# Antibody Fv design against a cyclophilin-type protein

The target was a PPIase cyclophilin-type domain-containing protein from Alteromonadaceae.

Target sequence: MSFNQHFAVETSVGNFVIELKVKQAPITCAYFIQLLSSGTLTNGTLFRVLTDKNQQAAPRINVVQLGSDKKLDELRTTIEHESTSISGLSHKKWCVSLARFNPGEAYQSFFVCMRDEPALNFGGTRHPDGQGFACFGGVVKGYEVVEKLYKIAGHQEMLEPAINIDSYHLVN

Starting Fv, numbered sequentially along each chain: VH: QVQLQESGPGLVKPSQTLSLTCSFSGFSSFNIFDIIGWIRQPSGKGLEWLAHILKSGSTYYNPSLKSRLTISKDTSKNQVSLKITSVTAADTAVYFCARSSLESRYIEDWGQGTLVTVSS VL: DIQMTQSTSSLSASVGDRVTITCRASQDISGSLSWYQQKPGKAVKLLIYYAKNLQSGVPSRFSGSGSGTDYTLTISSLQQEDFATYFCLQYKSRTLTFGQGTKLEIK

In silico complex, binder last:
Amino acid sequence: MSFNQHFAVETSVGNFVIELKVKQAPITCAYFIQLLSSGTLTNGTLFRVLTDKNQQAAPRINVVQLGSDKKLDELRTTIEHESTSISGLSHKKWCVSLARFNPGEAYQSFFVCMRDEPALNFGGTRHPDGQGFACFGGVVKGYEVVEKLYKIAGHQEMLEPAINIDSYHLVN
Amino acid sequence: QVQLQESGPGLVKPSQTLSLTCSFSGFSSFNIFDIIGWIRQPSGKGLEWLAHILKSGSTYYNPSLKSRLTISKDTSKNQVSLKITSVTAADTAVYFCARSSLESRYIEDWGQGTLVTVSS
Amino acid sequence: DIQMTQSTSSLSASVGDRVTITCRASQDISGSLSWYQQKPGKAVKLLIYYAKNLQSGVPSRFSGSGSGTDYTLTISSLQQEDFATYFCLQYKSRTLTFGQGTKLEIK
């Protein structure tokens, strides 16, 4: 039995720490750890912020999205979709969840919920296929840094320029 | 507000290469999720998807036409181009530029279309 | 290669009629289907996405249903402006394919 792993995200406005829920979402966490160890996220960015004011899709969600914004279609990977109905997790404020196209069709990106977002759970309506997103962790330190990143949001979903992430690394 | 505008030759002789350009008008550049493609409609017939291209440069083609098609982009001009080689009368159609997204996959925006006639 | 079939090429109907247009996929597309309206001289218009979801700005008399291989567009009370050609599109695969279209004509 292993404890949950933690990793730090270093940004220009400070650092925050994410806990991976390895017992609840083992497939998704293993995929994410592989992204870290392979260096795929090394040149990552914060490239999208969704607020109530800057999106057309409904229901509206409040998230910050980070990861690699390069070659999304070429580097995507199909894994088993660990929906919230399987993991027992839910999209509460500070949860960390996997970006996807189709269920289990992951691309090298994750997002942080800035409030409770039940529409992202299994059976929720944010994605029209009803399968929700695979929540796999949460922010456990540096909440104020994530709030500062959220406040960078503009009139459009995509940040131009995107904000470089200085590093990602495991912490003991 | 994104608008799609096709331009093409109107008339092309058999065996020649048909070249089409789709220009984006309005605002910001083509983002990492955007897909631009081409669809055609021969007179009195249904719609046929031809090709699409991503910002990454990845291209996808209708398998039945793949050997004759080339899609390319010029990001600096906000343009996507399609070439069809060795045209025949069967290539006479209205040609549409279309936009979709990696996230939604269905076509969200269509150009008004441009007629290309293949005639000697 | 997923083929889409709209078995009816033309329908005649009157204002006020309930109209149903069907589309069948050669294999399960899991609801990855959209419906479009095409009128002469006008841009093609998205009506329904993911089989059942009404696009913003589309009148509520339009609805979509179906799953697996069989899908239906319904117009509950036909209006004068609804005479047009209707197409389905599947996007389950990377190769996009359309139904042949159904032309809705005034009776």

All structures and outcomes described here were predicted by computation, and none was measured in an experiment.

## Mutant 1

VH S56G + VH L102I + VL Y49D + VL R94K was predicted to be very harmful. In CDR-H3, the β-branched isoleucine at VH 102 kept leucine's contacts with target L72 and F101 but lost D73. The short aspartate at framework position VL 49 gave up tyrosine's packing against target P128, and VH S58 lost its hydrogen bond to target E74. Any of these losses could have contributed.

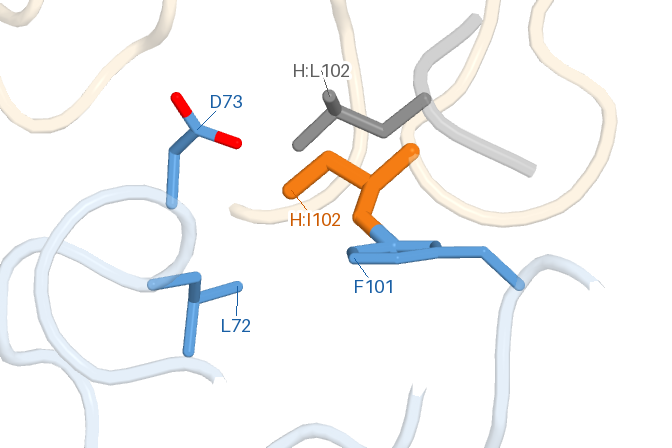
VH L102I beside target L72, D73 and F101, with the old side chain gray, the new one orange and target residues blue. Dashes in these pictures mark polar contacts in a single prediction; some don't hold up in repeat predictions, and the text doesn't count them.

## Mutant 2

With VH F33Y + VL N53G, the modelled interaction got much weaker. In the parent, VH F33 of CDR-H1 nestled among target F47, R48, L72, F101, Y107 and M158, whereas VL N53 only grazed target P128. An added hydroxyl may have suited that largely hydrophobic pocket poorly, but the mutant could not be placed reliably enough to tell.

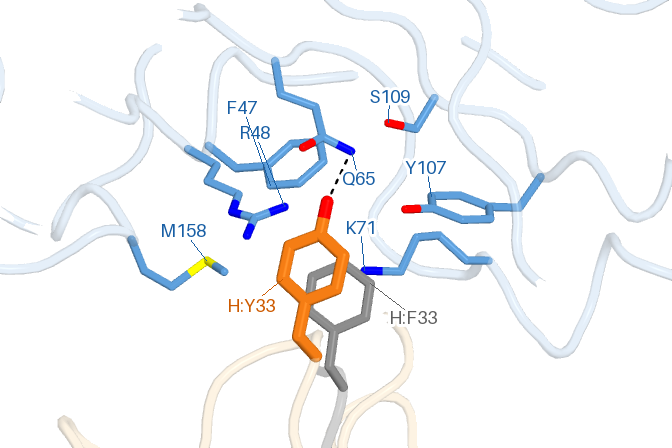
VH F33Y with surrounding target residues, including F47, R48, Y107 and M158.

## Mutant 3

VH S58R + VL Y50N was far inferior to the parent by the score. In CDR-H2, arginine replaced a hydrogen bond to target E74 with salt bridges to both D73 and E74. In CDR-L2, however, asparagine kept only target P128 of the H127 and P128 pair that tyrosine had covered, and neighbouring VL Y49 lost its hold on P128. The lost aromatic packing may have outweighed the new charge pairs.

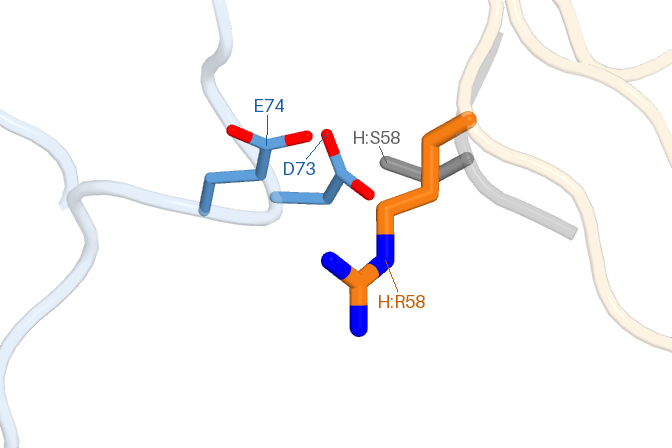
VH S58R next to target D73 and E74.

## Mutant 4

VH I32Q + VH F33I + VH S56D + VL Y50F was predicted to be deleterious. VH Q32 gained a hydrogen bond to target T45 but lost L72 and M158, while the smaller VH I33 no longer reached target R48, L72 or F101. The Fv shifted, and although VH D56 bonded to the backbone of target L72, hydrogen bonds to target D73 and E74 disappeared. New polar contacts apparently did not make up for the thinner hydrophobic core.

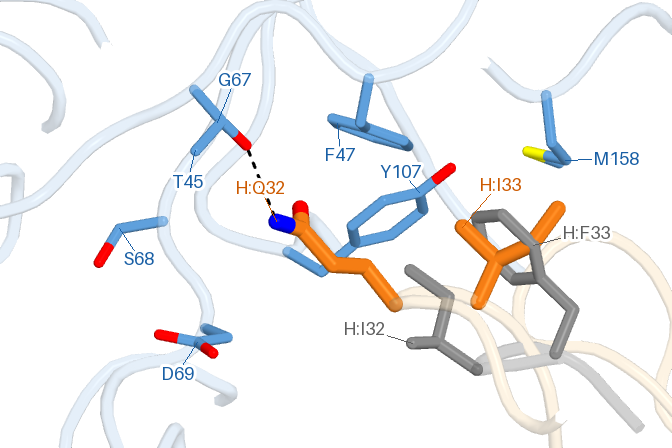
VH I32Q + VH F33I among target T45, F47, D69, Y107 and M158.

## Mutant 5

VH S104L + VL S32Q was predicted to be beneficial, and this mutant became the parent. Neither serine had made a lasting contact with the target. The leucine in CDR-H3 now lay against target H127 and P128, offering a nonpolar surface to their rings, and the longer glutamine in CDR-L1 formed a hydrogen bond to target N102. Either change, or both, could have produced the gain.

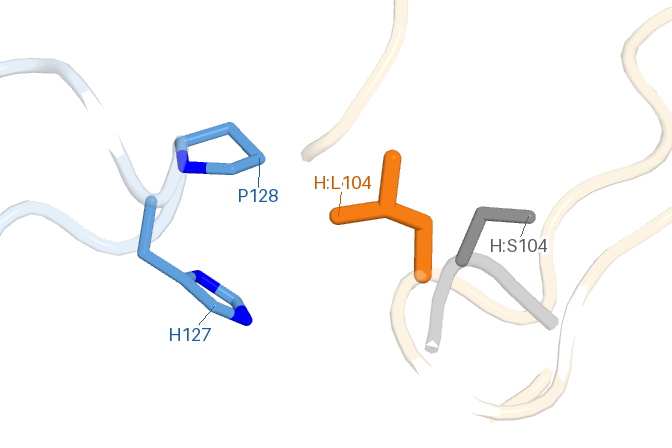
VH S104L beside target H127 and P128.

## Mutant 6

VH E103I + VH R105L + VL Q32N + VL N53Y was predicted to be severely damaging. No dependable arrangement of the complex emerged. In the parent, VH E103 formed a salt bridge with target R48, which isoleucine could not supply, and shortening VL Q32 may have put target N102 out of reach.

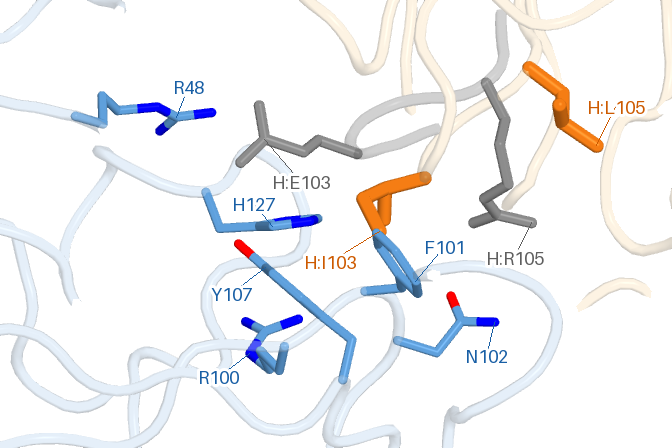
VH E103I + VH R105L laid onto the parent's pose, near target R48, F101, N102 and Y107.

## Mutant 7

The modelled interaction got weaker with VH S28G + VH S29K + VH L54E + VL N53R. VH K29 gained a salt bridge with target E160 and VL R53 settled against target P128, but VL Y50 lost target H127. The glutamate at VH 54 also brought a negative charge close to target D73, a repulsion that may have helped cancel the gains.

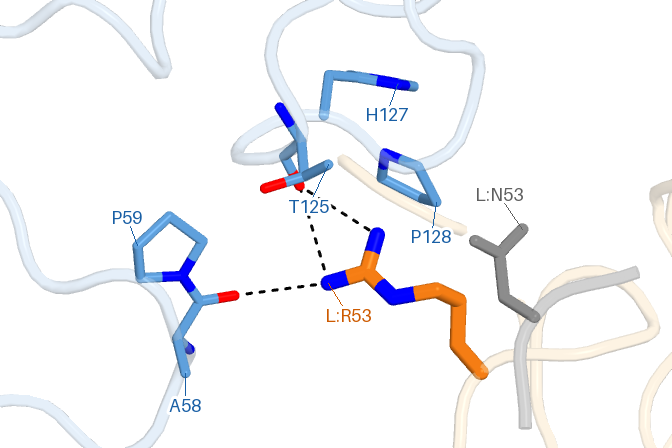
VL N53R near target T125, H127 and P128.

## Mutant 8

By the score, VH F33L + VH E103F was greatly inferior. Leucine at VH 33 kept target F47, R48 and M158 but fell short of L72 and Y107. Phenylalanine at VH 103 found target Q65, A99 and Y107, at the cost of the salt bridge with R48. Adding a ring in CDR-H3 seemingly could not compensate for removing both a ring from CDR-H1 and a charge pair.

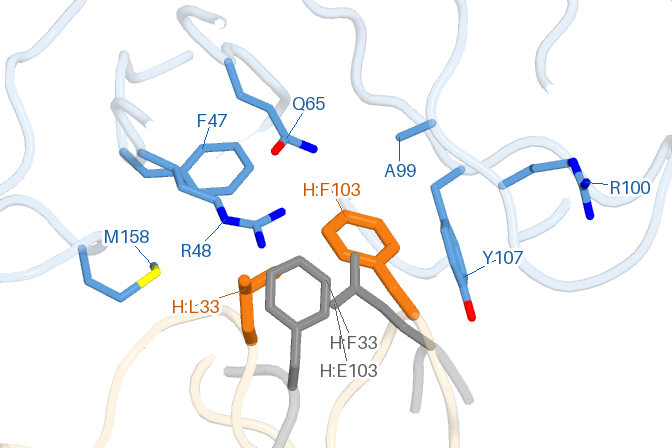
VH F33L + VH E103F among target F47, R48, Q65, A99, Y107 and M158.

## Mutant 9

VH S29N + VH K55Y + VH Y60H + VL Y50I was predicted to be strongly deleterious. It removed two contacting tyrosines: VH Y60 had hydrogen-bonded to target D73, and VL Y50 had spread across target H127, P128 and D129. Isoleucine might cover that loop less well than a flat ring, but the mutant's position was too uncertain to reveal a cause.

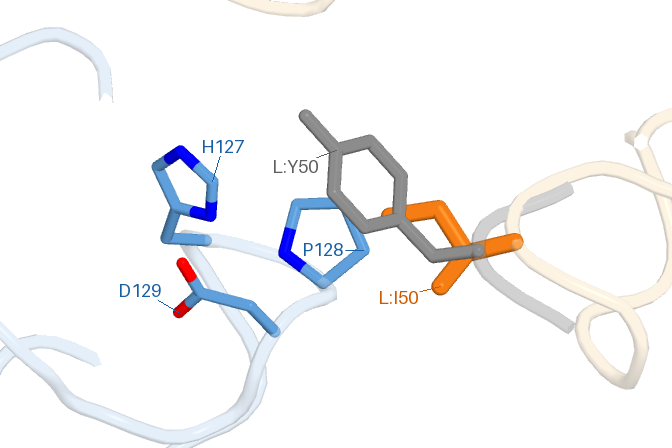
VL Y50I with target H127, P128 and D129.

## Mutant 10

VH S28D + VH L104E was predicted to be harmful. The aspartate in CDR-H1 made fuller contact with target Q156 than serine had. The glutamate at VH 104 kept target P128 but lost H127, suggesting that a charged side chain suited this patch less well than leucine.

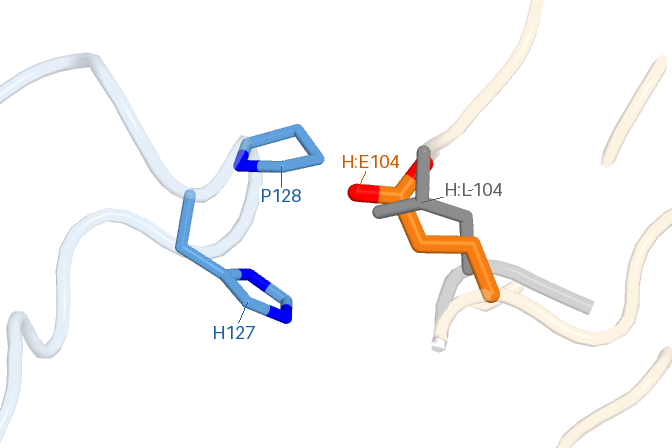
VH L104E alongside target H127 and P128.

## Mutant 11

VH L104D + VL Q32S made the modelled interaction weaker. The short, charged aspartate only brushed target H127 and P128, and returning VL 32 to serine removed the hydrogen bond to target N102. Both gains of mutant 5 were thus undone, and new salt bridges from VH K55 to target E160 and from VH R105 to target D73 apparently did not offset that.

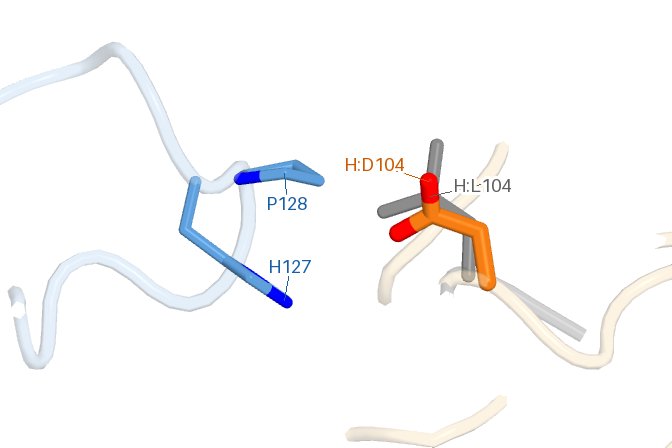
VH L104D near target H127 and P128.

## Mutant 12

VH F33L + VH L102I was predicted to be highly damaging. VH 33 lost target L72, and VH 102 exchanged target D73 for L72. Further losses appeared elsewhere: VH I32 left target M158, VH E103 left target F101, and VL R94 lost its salt bridge with target D73. Both changes preserved hydrophobicity, so side-chain shape probably mattered here.

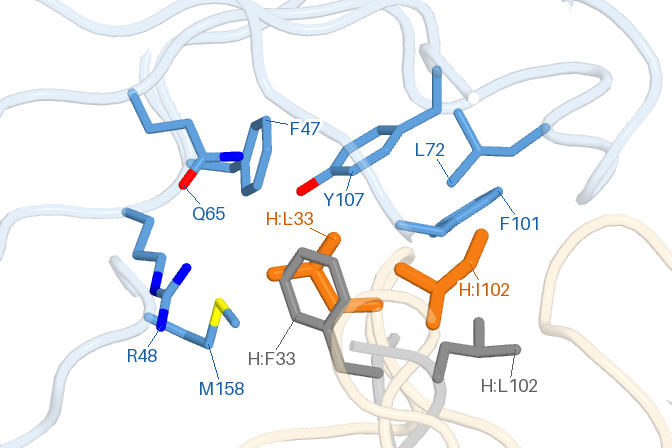
VH F33L + VH L102I among target F47, R48, L72, F101, Y107 and M158.

## Mutant 13

VH S28Q + VH D34T + VH Y60K + VH R105G was predicted to be advantageous, and all four changes passed into the new parent. Where serine had scarcely met target Q156, VH Q28 lay against Q156 and M158 and hydrogen-bonded to Q156 and the M158 backbone. VH F27 also gained target Q156, and VH E103 made a backbone hydrogen bond to target H127, although VH L104 lost that residue.

The other new side chains had no persistent target contacts, so the bond from VH Y60 to target D73 was gone. Glutamine's reach and amide group offered the most visible explanation for the gain, but that change was never tested alone.

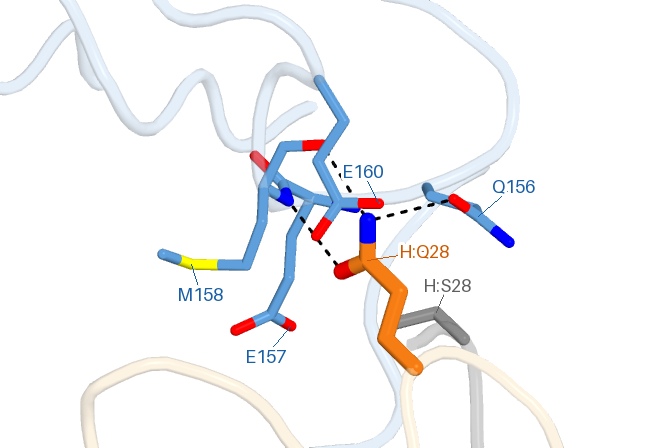
VH S28Q beside target Q156, E157, M158 and E160.

## Mutant 14

With VH N31S + VH I32R + VH F33A + VH L54Y, the modelled interaction became far weaker. The mutant had no trustworthy placement on the target. In the parent, VH residues 31 to 33 together covered target F47, L72, M158 and their neighbours, so introducing a charge while removing the ring plausibly dismantled this hydrophobic core.

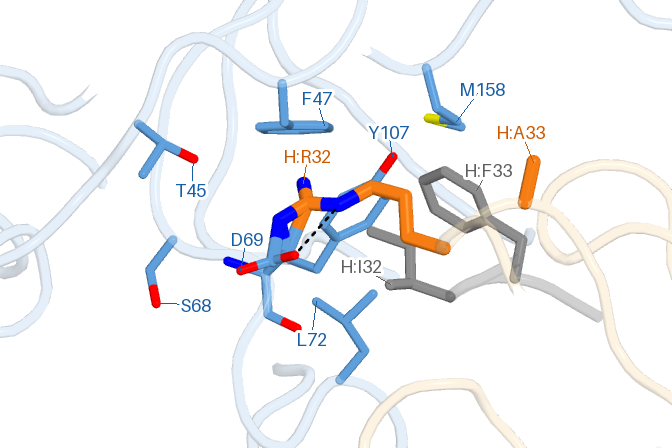
VH I32R + VH F33A with target F47, D69, L72, Y107 and M158.

## Mutant 15

VH I32R + VL Y50T was inferior to the parent by the score. Arginine retained contact with target F47, D69 and L72 and added salt bridges with D69 and E160, but lost M158. The smaller threonine at VL 50 lost target H127. As in mutant 3, new charge pairs may have been worth less than the packing that was given up.

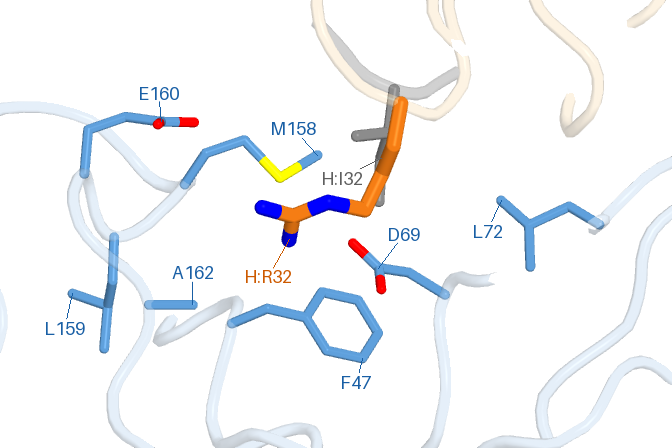
VH I32R among target F47, D69, L72, M158 and E160.

## What the target asks of a binder

The best design overall was mutant 13, which was far superior to the starting Fv by the score. It carried VH S28Q + VH D34T + VH Y60K + VH S104L + VH R105G + VL S32Q.

Final sequence: VH: QVQLQESGPGLVKPSQTLSLTCSFSGFQSFNIFTIIGWIRQPSGKGLEWLAHILKSGSTKYNPSLKSRLTISKDTSKNQVSLKITSVTAADTAVYFCARSSLELGYIEDWGQGTLVTVSS VL: DIQMTQSTSSLSASVGDRVTITCRASQDISGQLSWYQQKPGKAVKLLIYYAKNLQSGVPSRFSGSGSGTDYTLTISSLQQEDFATYFCLQYKSRTLTFGQGTKLEIK

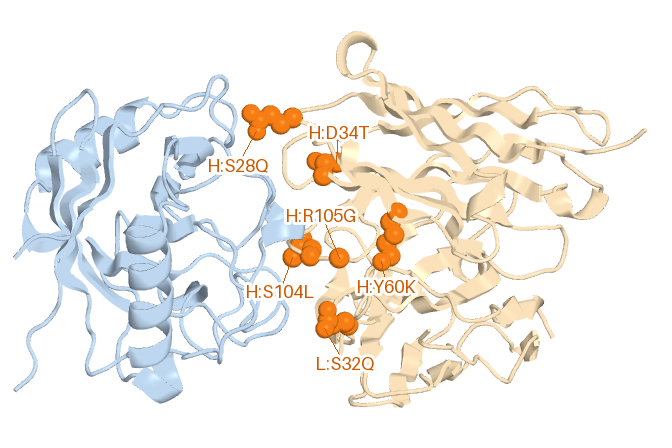
The whole final complex, with the target pale blue, the binder pale orange and side chains that differ from the start as orange spheres.

Every mutant combined several changes, so preferences at single positions remained inferences. The predictions favored a hydrophobic centre in CDR-H1, with isoleucine at VH 32 and phenylalanine at VH 33 against target F47, L72 and M158, and the ring also reaching F101 and Y107. In CDR-H3, they favored leucine at VH 102 against target D73 and F101, and glutamate at VH 103 paired with target R48.

Around that centre, they favored nonpolar or aromatic cover for the target loop around P128, supplied by VH L104, VL Y49 and VL Y50, and a glutamine at VH 28 to bond with target Q156 and M158. Glutamine at VL 32 also arrived with an improvement, although its bond to target N102 was not a steady feature of the final complex.

The predictions disfavored mutants that replaced VH F33, VH L102 or VL Y50, even with similar residues, or removed the charge of VH E103. They also went against acids at VH 54 or VH 104, and against trading established packing for additional salt bridges.